The target here is a cysteine-rich CPCC domain-containing protein from Actinomycetes, possibly one domain of a longer chain. The binder is a nanobody of 126 residues, numbered sequentially along the chain shown. The effects on binding described below are plausible, but they are computed, as are the structures; nothing has been measured.

Target sequence: MSIYPCPCCGRLVHESPPGSYRICPVCGWEDDLVQLRWPGIRGANRCSLIEAQWLYRESGVADPKFIPKVRFPNESWPLEVGFRVIIPDFDDFEPDGLMEMEWPEDGTRLYWWRPSFWRRSRGGVDSEA
Starting nanobody: QVQLVESGGGLVQAGDSLRLSCAASGRTFNIAAMAWFRQAPGKEREFVAAIELRGGSTYYADSVRGRFTISKDNAKNTVNLRMNSLKSEDTAIYYCAALSIDRGGSRYKFKFKLYWGQGTQVTVSS

Backbone model:
């Protein structure tokens, strides 16, 4: 069975491809595919993905409403190798809400940290990363 | 508002090690992470490594994992990149970057800004 990462905390927690709307047991991020494609907007989560990543790193939760809560220890879910937070102004996301292209058939191609990220090398320039 | 100065680049042979440093100055209190990127001629700038300044968590591109180590010296607002087992493919201009996060007094609002250094050349001859 494939295990998929939460894009907020990077932990391998989901049994379904991205877009399941399941809540990450480590950080509380709801798996909203729209917020993965446009990580600067709000959706099922009150915070954008970019905001939630840094809130998690600061407080242990993806949404301030969870700050007073004790969270399940994360040692049971390994971090995906290669995972990193979004680097705003570097990672090549579409402008918020603008659909320049159709959805990728494989939603995992929205994972910005992977070499298979769908917008990598779109202009014909070969990516060596 | 934030200035980054890289140092430590140079010419080395394949298999050698090299240590890059990046010193941050100016309004540094909002810097949440520092990172290294690199750009080879004719290629896009690519992520190399990053470190969170508060928690010390580190991130690495697959191409450098196990060979490069990012570390920080919070007292000096400096990050280092120790590069071991260098390959000709590592030849590039290496840029330091700093990610500034301004909360604006709200837990739900973040303002992000990425600052760049001028770069330092690393050349690995085979």
């Amino acid at each position: 069975m494939s295990i998929y990462p939460c894009p907020c905390c990077g932990r391998l927690v989901h049994e379904s491809p991205p877009g399941s709307y399941r809540i990450c047991p480590v950080c509380g991020w709801e798996d909203d595919l729209v917020q993965l494609r446009w990580p600067g907007i709000r959706g099922a989560n009150r915070c954008s993905l970019i905001e939630a990543q840094w809130l998690y790193r600061e407080s242990g939760v993806a949404d301030p409403k969870f700050i007073p809560k004790v969270r399940f220890p994360n040692e049971s879910w390994p971090l995906e190798v290669g995972f990193r937070v979004i680097i705003p102004d570097f990672d090549d996301f579409e402008p918020d809400g603008l659909m320049e292209m159709e959805w990728p058939e494989d939603g995992t191609r929205l994972y910005w940290w992977r070499p298979s990220f769908w917008r990598r090398s779109r202009g014909g320039v070969d990516s060596e990363a | 508002q934030v200035q980054l100065v890289e140092s430590g680049g140079g010419l080395v042979q394949a298999g050698d090690s090299l240590r890059l440093s990046c010193a941050a100055s100016g309004r540094t209190f909002n810097i949440a992470a520092m990172a290294w990127f690199r750009q080879a001629p004719g290629k896009e700038r690519e992520f190399v490594a990053a470190i969170e300044l508060r928690g010390g968590s580190t991130y690495y591109a697959d191409s450098v994992r196990g060979r490069f180590t990012i570390s920080k010296d919070n007292a000096k607002n400096t990050v280092n990149l120790r590069m071991n087992s260098l390959k000709s493919e590592d030849t590039a201009i290496y840029y330091c970057a700093a990610l500034s996060i301004d909360r604006g007094g709200s837990r739900y609002k973040f303002k992000f800004k990425l600052y760049w250094g001028q770069g330092t050349q690393v050349t690995v001859s085979s």

The starting design sits across a target helix that includes Ile50, Glu51, Trp54, Arg57 and Glu58, and against a loop running from Val81 to Phe90. The binder's CDR3 supplies most of the contacts. Its Leu99, Ile101, Phe110 and Phe112 gather around the target's Trp54, while Arg103 forms a salt bridge with Glu58. From CDR2, Glu52 pairs with Arg57 and Tyr59 hydrogen-bonds to it. Framework residues Phe37 and Phe47 lie on the loop at Ile87. This design is the first parent.

### Mutant 1: positions 101 and 108

Two CDR3 changes come together: isoleucine 101 to arginine and tyrosine 108 to arginine. In the parent, Ile101 rests on the target's Trp54. Tyr108 packs against Arg46, Cys47 and Pro64, hydrogen-bonds to Arg46, and makes a backbone hydrogen bond to Arg42. The mutant is far inferior by the score, so the parent stays. The model finds no placement it trusts for either arginine. A likely reason is charge: arginine 108 would bring a positive group towards the target's Arg42 and Arg46. The pair does not show which change costs more.

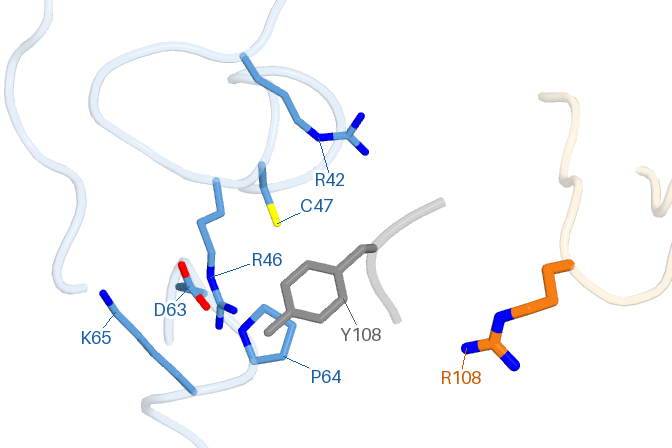
Tyrosine 108 to arginine, with the old side chain in gray, the new one in orange and target residues including Arg42, Arg46 and Pro64 in blue; the mutant is laid onto the parent's pose. Only one of the repeated predictions is pictured each time, with dashes for its possible hydrogen bonds; the text counts only contacts that most of the models share.

### Mutant 2: positions 109 and 110

Here lysine 109 becomes arginine and phenylalanine 110 becomes methionine. Lys109 only grazes the target's Glu51, whereas Phe110 packs on Glu51 and Trp54. Together the changes are computed to be favorable, and both carry forward into a new parent. Met110 keeps the old packing, adds Leu55, and gains a backbone hydrogen bond to Glu51. Arg109 lies near the target's Arg42, a like charge that offers no obvious benefit. Elsewhere, Arg107 lets go of Pro64 and Tyr108 loses its hydrogen bond to Arg46. The added contacts at 110 may explain the gain, but the two changes are not separated.

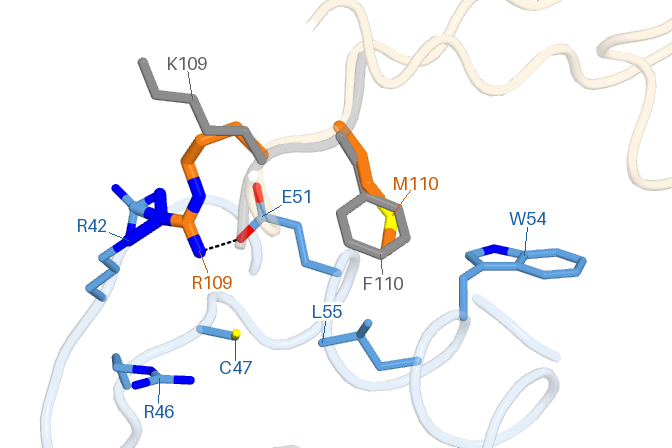
Phenylalanine 110 to methionine and lysine 109 to arginine, drawn with target residues including Arg42, Glu51, Trp54 and Leu55.

### Mutant 3: positions 101 and 112

Isoleucine 101 is changed to valine and phenylalanine 112 to leucine. Ile101 packs on Trp54; Phe112 is in contact with the target's Ile50, Glu51, Trp54 and Pro88. A large predicted loss follows, and neither change is kept. Val101 still reaches Trp54, but Leu112 touches only Ile50 and Pro88. Leucine is smaller than phenylalanine and has no aromatic ring, which probably matters beside a tryptophan, though valine 101 may share the blame.

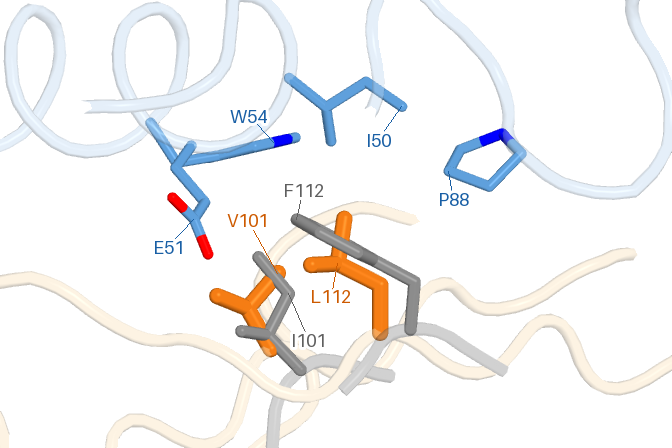
Phenylalanine 112 to leucine and isoleucine 101 to valine, with the target's Ile50, Glu51, Trp54 and Pro88.

### Mutant 4: positions 99, 108, 109 and 114

Four CDR3 residues change at once: leucine 99 to asparagine, tyrosine 108 to histidine, arginine 109 to leucine, and leucine 114 to histidine. In the parent, Leu99 covers Trp54 and Pro88, Tyr108 packs on Arg46, Cys47 and Pro64, Arg109 sits near Arg42, and Leu114 lies against Ile87 and Asp89. By the score this mutant is far inferior, and the parent is unchanged. None of the four new side chains can be placed with confidence. Swapping two greasy leucines for polar residues plausibly weakens the nonpolar contacts, but the individual costs cannot be divided.

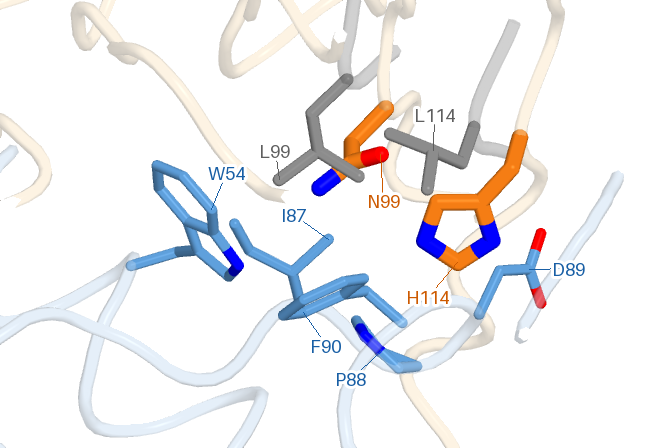
Leucine 114 to histidine and leucine 99 to asparagine, near the target's Trp54, Ile87, Pro88, Asp89 and Phe90.

### Mutant 5: positions 59, 99, 109 and 114

This mutant combines tyrosine 59 to tryptophan, leucine 99 to phenylalanine, arginine 109 to glutamine, and leucine 114 to methionine. Tyr59 packs on the target's Phe83 and Arg84; the other three have the roles just described. The set is predicted to be very harmful, and the parent holds its place. The new interface is not modelled reliably. Most of these replacements are still nonpolar or aromatic, so loss of greasy character is a poor explanation. Size may be the issue at 59 and 99, where the new side chains are bulkier.

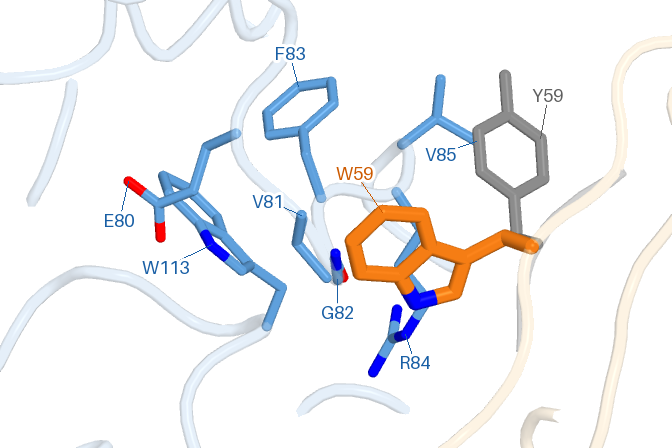
Tyrosine 59 to tryptophan, laid onto the parent's pose, with target residues including Phe83, Arg84 and Val85.

### Mutant 6: position 54

A single CDR2 change replaces arginine 54 with isoleucine. Arg54 makes only slight contact with the target's Glu58. Even so, the change is computed to be strongly unfavorable, and arginine remains in the parent. The mutant has no dependable pose, so new contacts cannot be read. Isoleucine removes a positive charge near an acidic residue, which may contribute, though so slight a contact hardly accounts for so large a loss.

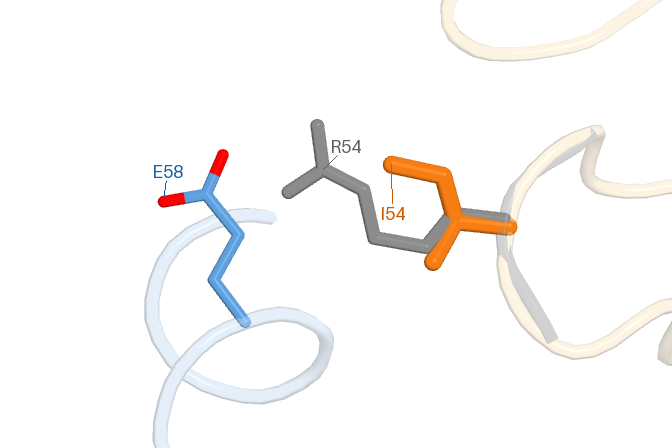
Arginine 54 to isoleucine, laid onto the parent's pose, with the target's Glu58.

### Mutant 7: position 58

Threonine 58 in CDR2 is changed to alanine. The threonine has no steady contact with the target. The change is predicted to be harmless, with a score about level with the parent's, and it is not carried forward. Alanine makes no steady contact either, consistent with a position that takes little part in the interface.

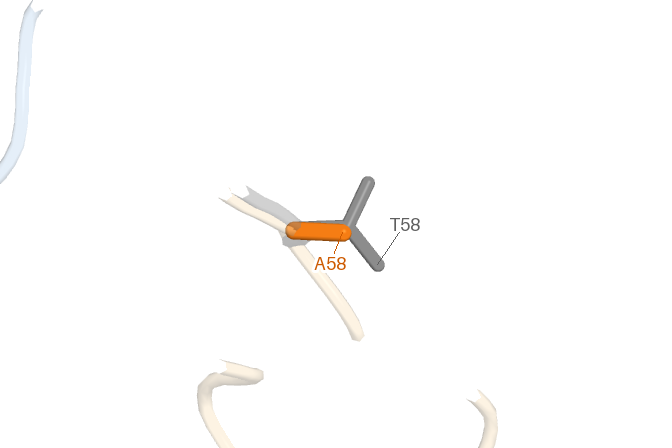
Threonine 58 to alanine, with no target residue close enough to be drawn.

### Mutant 8: positions 109 and 110

Arginine 109 becomes serine, and methionine 110 returns to phenylalanine. Arg109 lies near the target's Arg42, while Met110 packs on Glu51, Trp54 and Leu55 and makes its backbone hydrogen bond to Glu51. The pair brings a predicted loss, plain but not among the largest, and the parent keeps Arg109 and Met110. Phe110 retains the packing but not the hydrogen bond, and Ser109 just brushes Glu51. The missing hydrogen bond is a reasonable suspect, though the serine could also contribute.

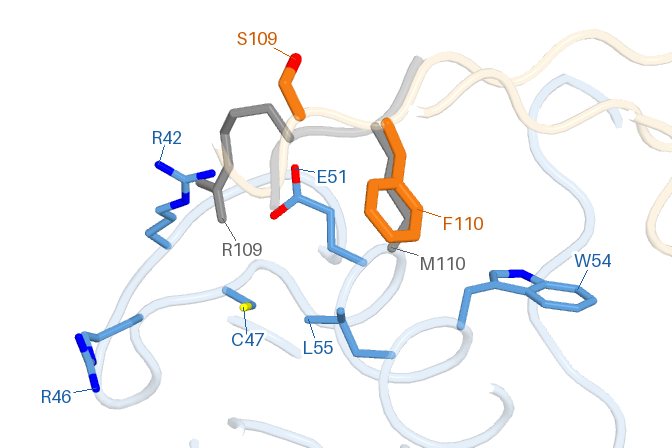
Methionine 110 to phenylalanine and arginine 109 to serine, with target residues including Arg42, Glu51, Trp54 and Leu55.

### Mutant 9: positions 99 and 109

Leucine 99 is changed to phenylalanine and arginine 109 to serine. Leu99 packs on the target's Trp54 and Pro88; Arg109 remains near Arg42. The mutant is inferior by a wide margin, and both changes are dropped. Neither new residue has a reliable position. Phenylalanine is nonpolar like leucine but larger, so a poor fit at 99 is possible; the serine keeps that from being certain.

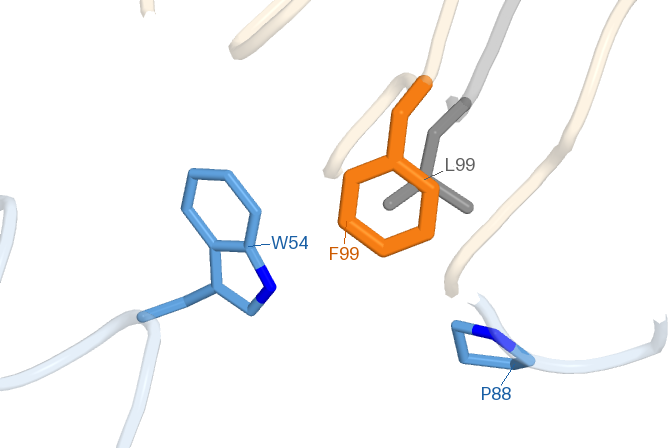
Leucine 99 to phenylalanine, with the target's Trp54 and Pro88.

### Mutant 10: position 112

Phenylalanine 112 alone becomes isoleucine. The parent's side chain packs on Ile50, Glu51, Trp54 and Pro88. This is a large predicted loss, and phenylalanine stays. Ile112 keeps only Pro88. Leu99 also loses Pro88, while Tyr108 regains a hydrogen bond to Arg46 that does not make up the difference. Isoleucine is greasy but smaller and not aromatic, which probably leaves Trp54 less well covered.

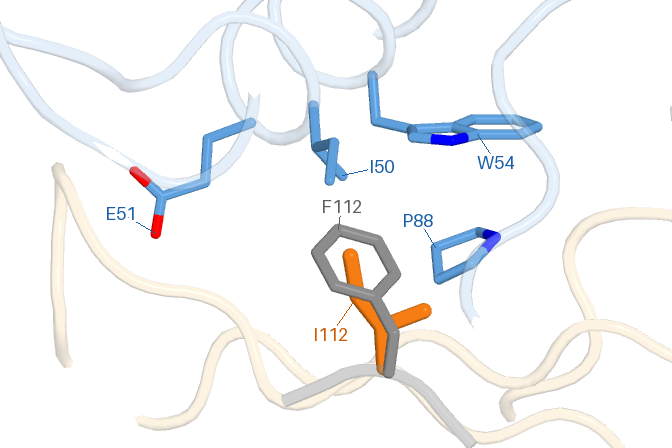
Phenylalanine 112 to isoleucine, with the target's Ile50, Glu51, Trp54 and Pro88.

### Mutant 11: positions 52 and 59

In CDR2, glutamate 52 becomes aspartate and tyrosine 59 becomes glutamate. Glu52 packs on the target's Trp54 and Arg57 and forms a salt bridge with Arg57; Tyr59 packs on Phe83 and Arg84. The combination is computed to be highly unfavorable, so the parent is retained. No trustworthy contacts emerge for either replacement. Aspartate keeps the charge but is shorter, and glutamate gives up the aromatic ring that rests on Phe83. Either could matter.

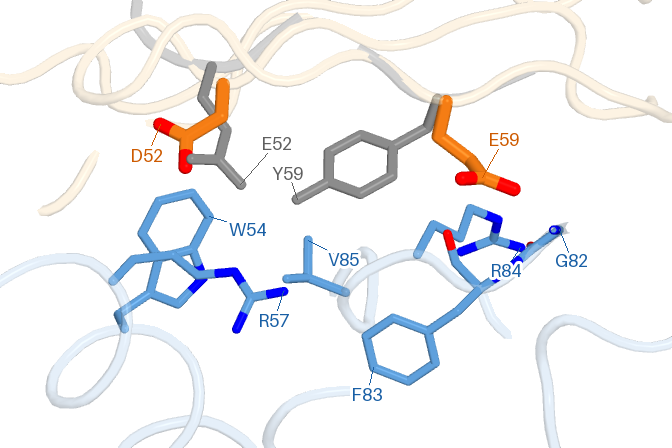
Tyrosine 59 to glutamate and glutamate 52 to aspartate, laid onto the parent's pose, with target residues including Trp54, Arg57, Phe83 and Arg84.

### Mutant 12: position 112

Phenylalanine 112 is changed to serine, again on its own. The contacts at stake are the same four: Ile50, Glu51, Trp54 and Pro88. The change is predicted to be severely harmful and goes no further. The modelled pose cannot be relied on. Serine is small and polar, so it likely cannot replace a large aromatic side chain here.

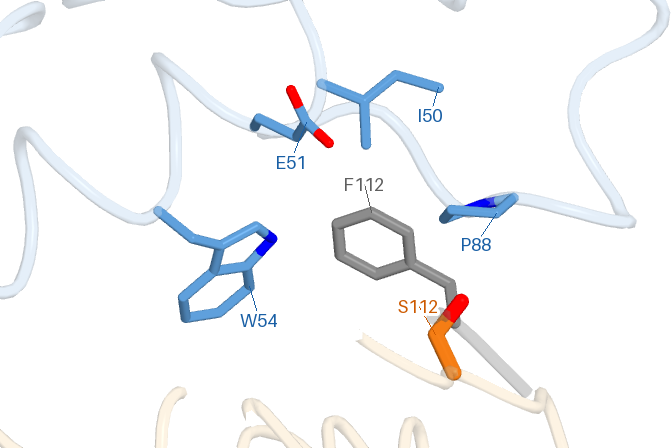
Phenylalanine 112 to serine, laid onto the parent's pose, with the target's Ile50, Glu51, Trp54 and Pro88.

### Mutant 13: positions 53, 55, 100 and 102

Four changes arrive together: leucine 53 to arginine and glycine 55 to asparagine in CDR2, with serine 100 to threonine and aspartate 102 to asparagine in CDR3. None of the original residues holds a steady contact with the target. The mutant is superior by the score, and all four changes enter the new parent. The replacements make no steady contacts either, so the contacts do not explain the gain, and no single change can claim it.

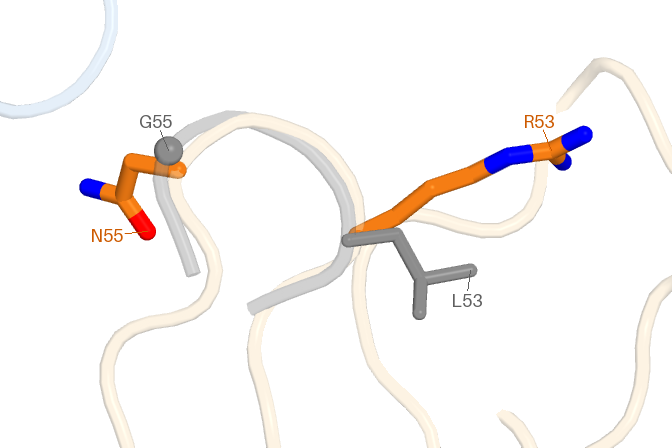
Glycine 55 to asparagine and leucine 53 to arginine, with no target residue close enough to be drawn.

### Mutant 14: positions 59 and 114

Tyrosine 59 becomes glycine and leucine 114 becomes tyrosine. In the current parent, Tyr59 packs on the target's Arg84, and Leu114 on Ile87 and Asp89. The score falls far below the parent's, and neither change is adopted. The new contacts cannot be assigned with confidence. Glycine has no side chain with which to replace tyrosine's packing, while tyrosine at 114 is bulkier and more polar than leucine; the two effects remain entangled.

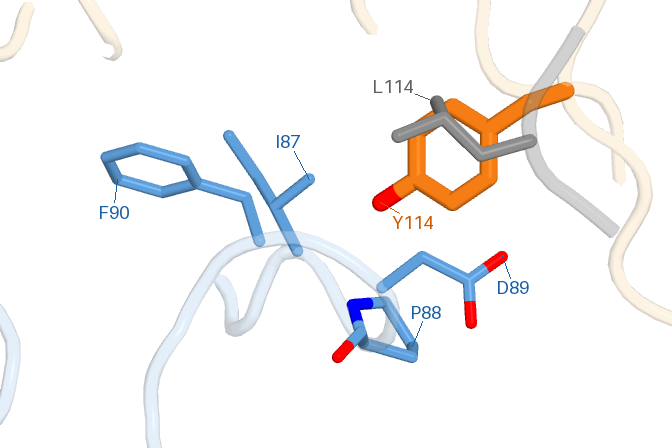
Leucine 114 to tyrosine, with the target's Ile87, Pro88, Asp89 and Phe90.

### Mutant 15: position 57

Serine 57 in CDR2 is changed to valine. Serine has no steady target contact. The change is computed to be neutral, and the parent keeps serine. Valine finds no steady contact either, which fits the flat result.

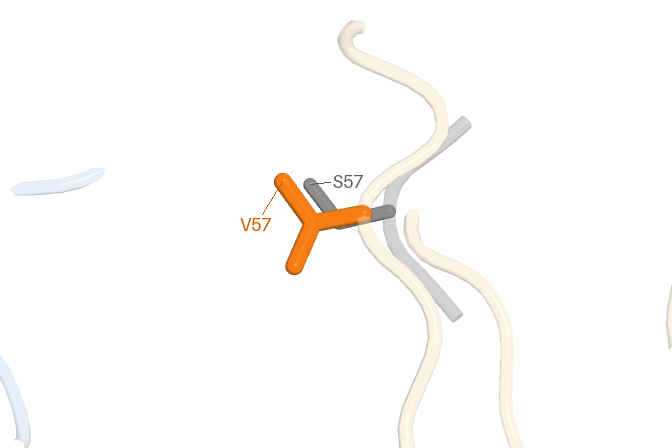
Serine 57 to valine, with no target residue close enough to be drawn.

### Mutant 16: position 33

Alanine 33 in CDR1 is changed to leucine. The alanine makes only marginal contact with the target's Trp54. This single change is predicted to be helpful and is carried forward. Leu33 packs on both Trp54 and Ile87, probably because its larger nonpolar side chain covers more of a greasy surface.

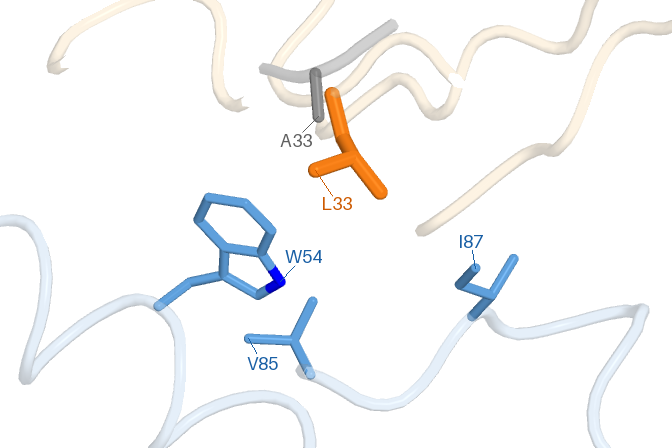
Alanine 33 to leucine, with the target's Trp54, Val85 and Ile87.

### The best design and what the target wants

The last mutant is the overall best, and is computed to be far superior to the starting design. It carries the changes at 33, 53, 55, 100, 102, 109 and 110.

Final nanobody: QVQLVESGGGLVQAGDSLRLSCAASGRTFNIALMAWFRQAPGKEREFVAAIERRNGSTYYADSVRGRFTISKDNAKNTVNLRMNSLKSEDTAIYYCAALTINRGGSRYRMKFKLYWGQGTQVTVSS

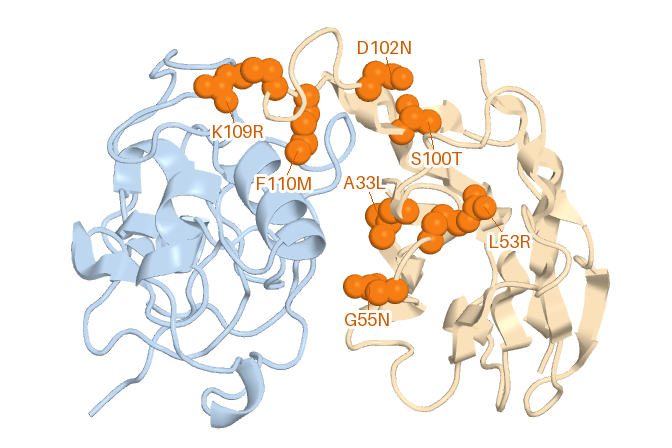
The whole final complex, with the target in pale blue, the binder in pale orange, and the side chains that differ from the start as orange spheres.

The predictions favor a binder that covers the target's Trp54 and the neighboring loop at Ile87 and Pro88 with well-fitted nonpolar side chains. Position 112 gives the clearest lesson: it wants phenylalanine, since isoleucine and serine each fail alone in the model, and leucine fares badly alongside another change. Position 33 favors leucine over alanine.

Leucine at 99 and 114 and tyrosine at 59 and 108 also look worth keeping. Every replacement tried there scores far worse, but always in company, so the evidence is suggestive. The same caution applies to isoleucine 101 and to glutamate 52, which faces the target's Arg57. Arginine 54 is better supported, because its loss was tested alone, even though its contact is slight.

Methionine 110 with arginine 109 is the favored pairing, though their shares are unknown. Positions 57 and 58 appear tolerant of the changes tried. The gain from 53, 55, 100 and 102 is best kept as a set until the changes are separated. What to avoid, on these predictions, is shrinking or adding polarity at 112; extra positive charge near Arg42 and Arg46 also looks risky at 108.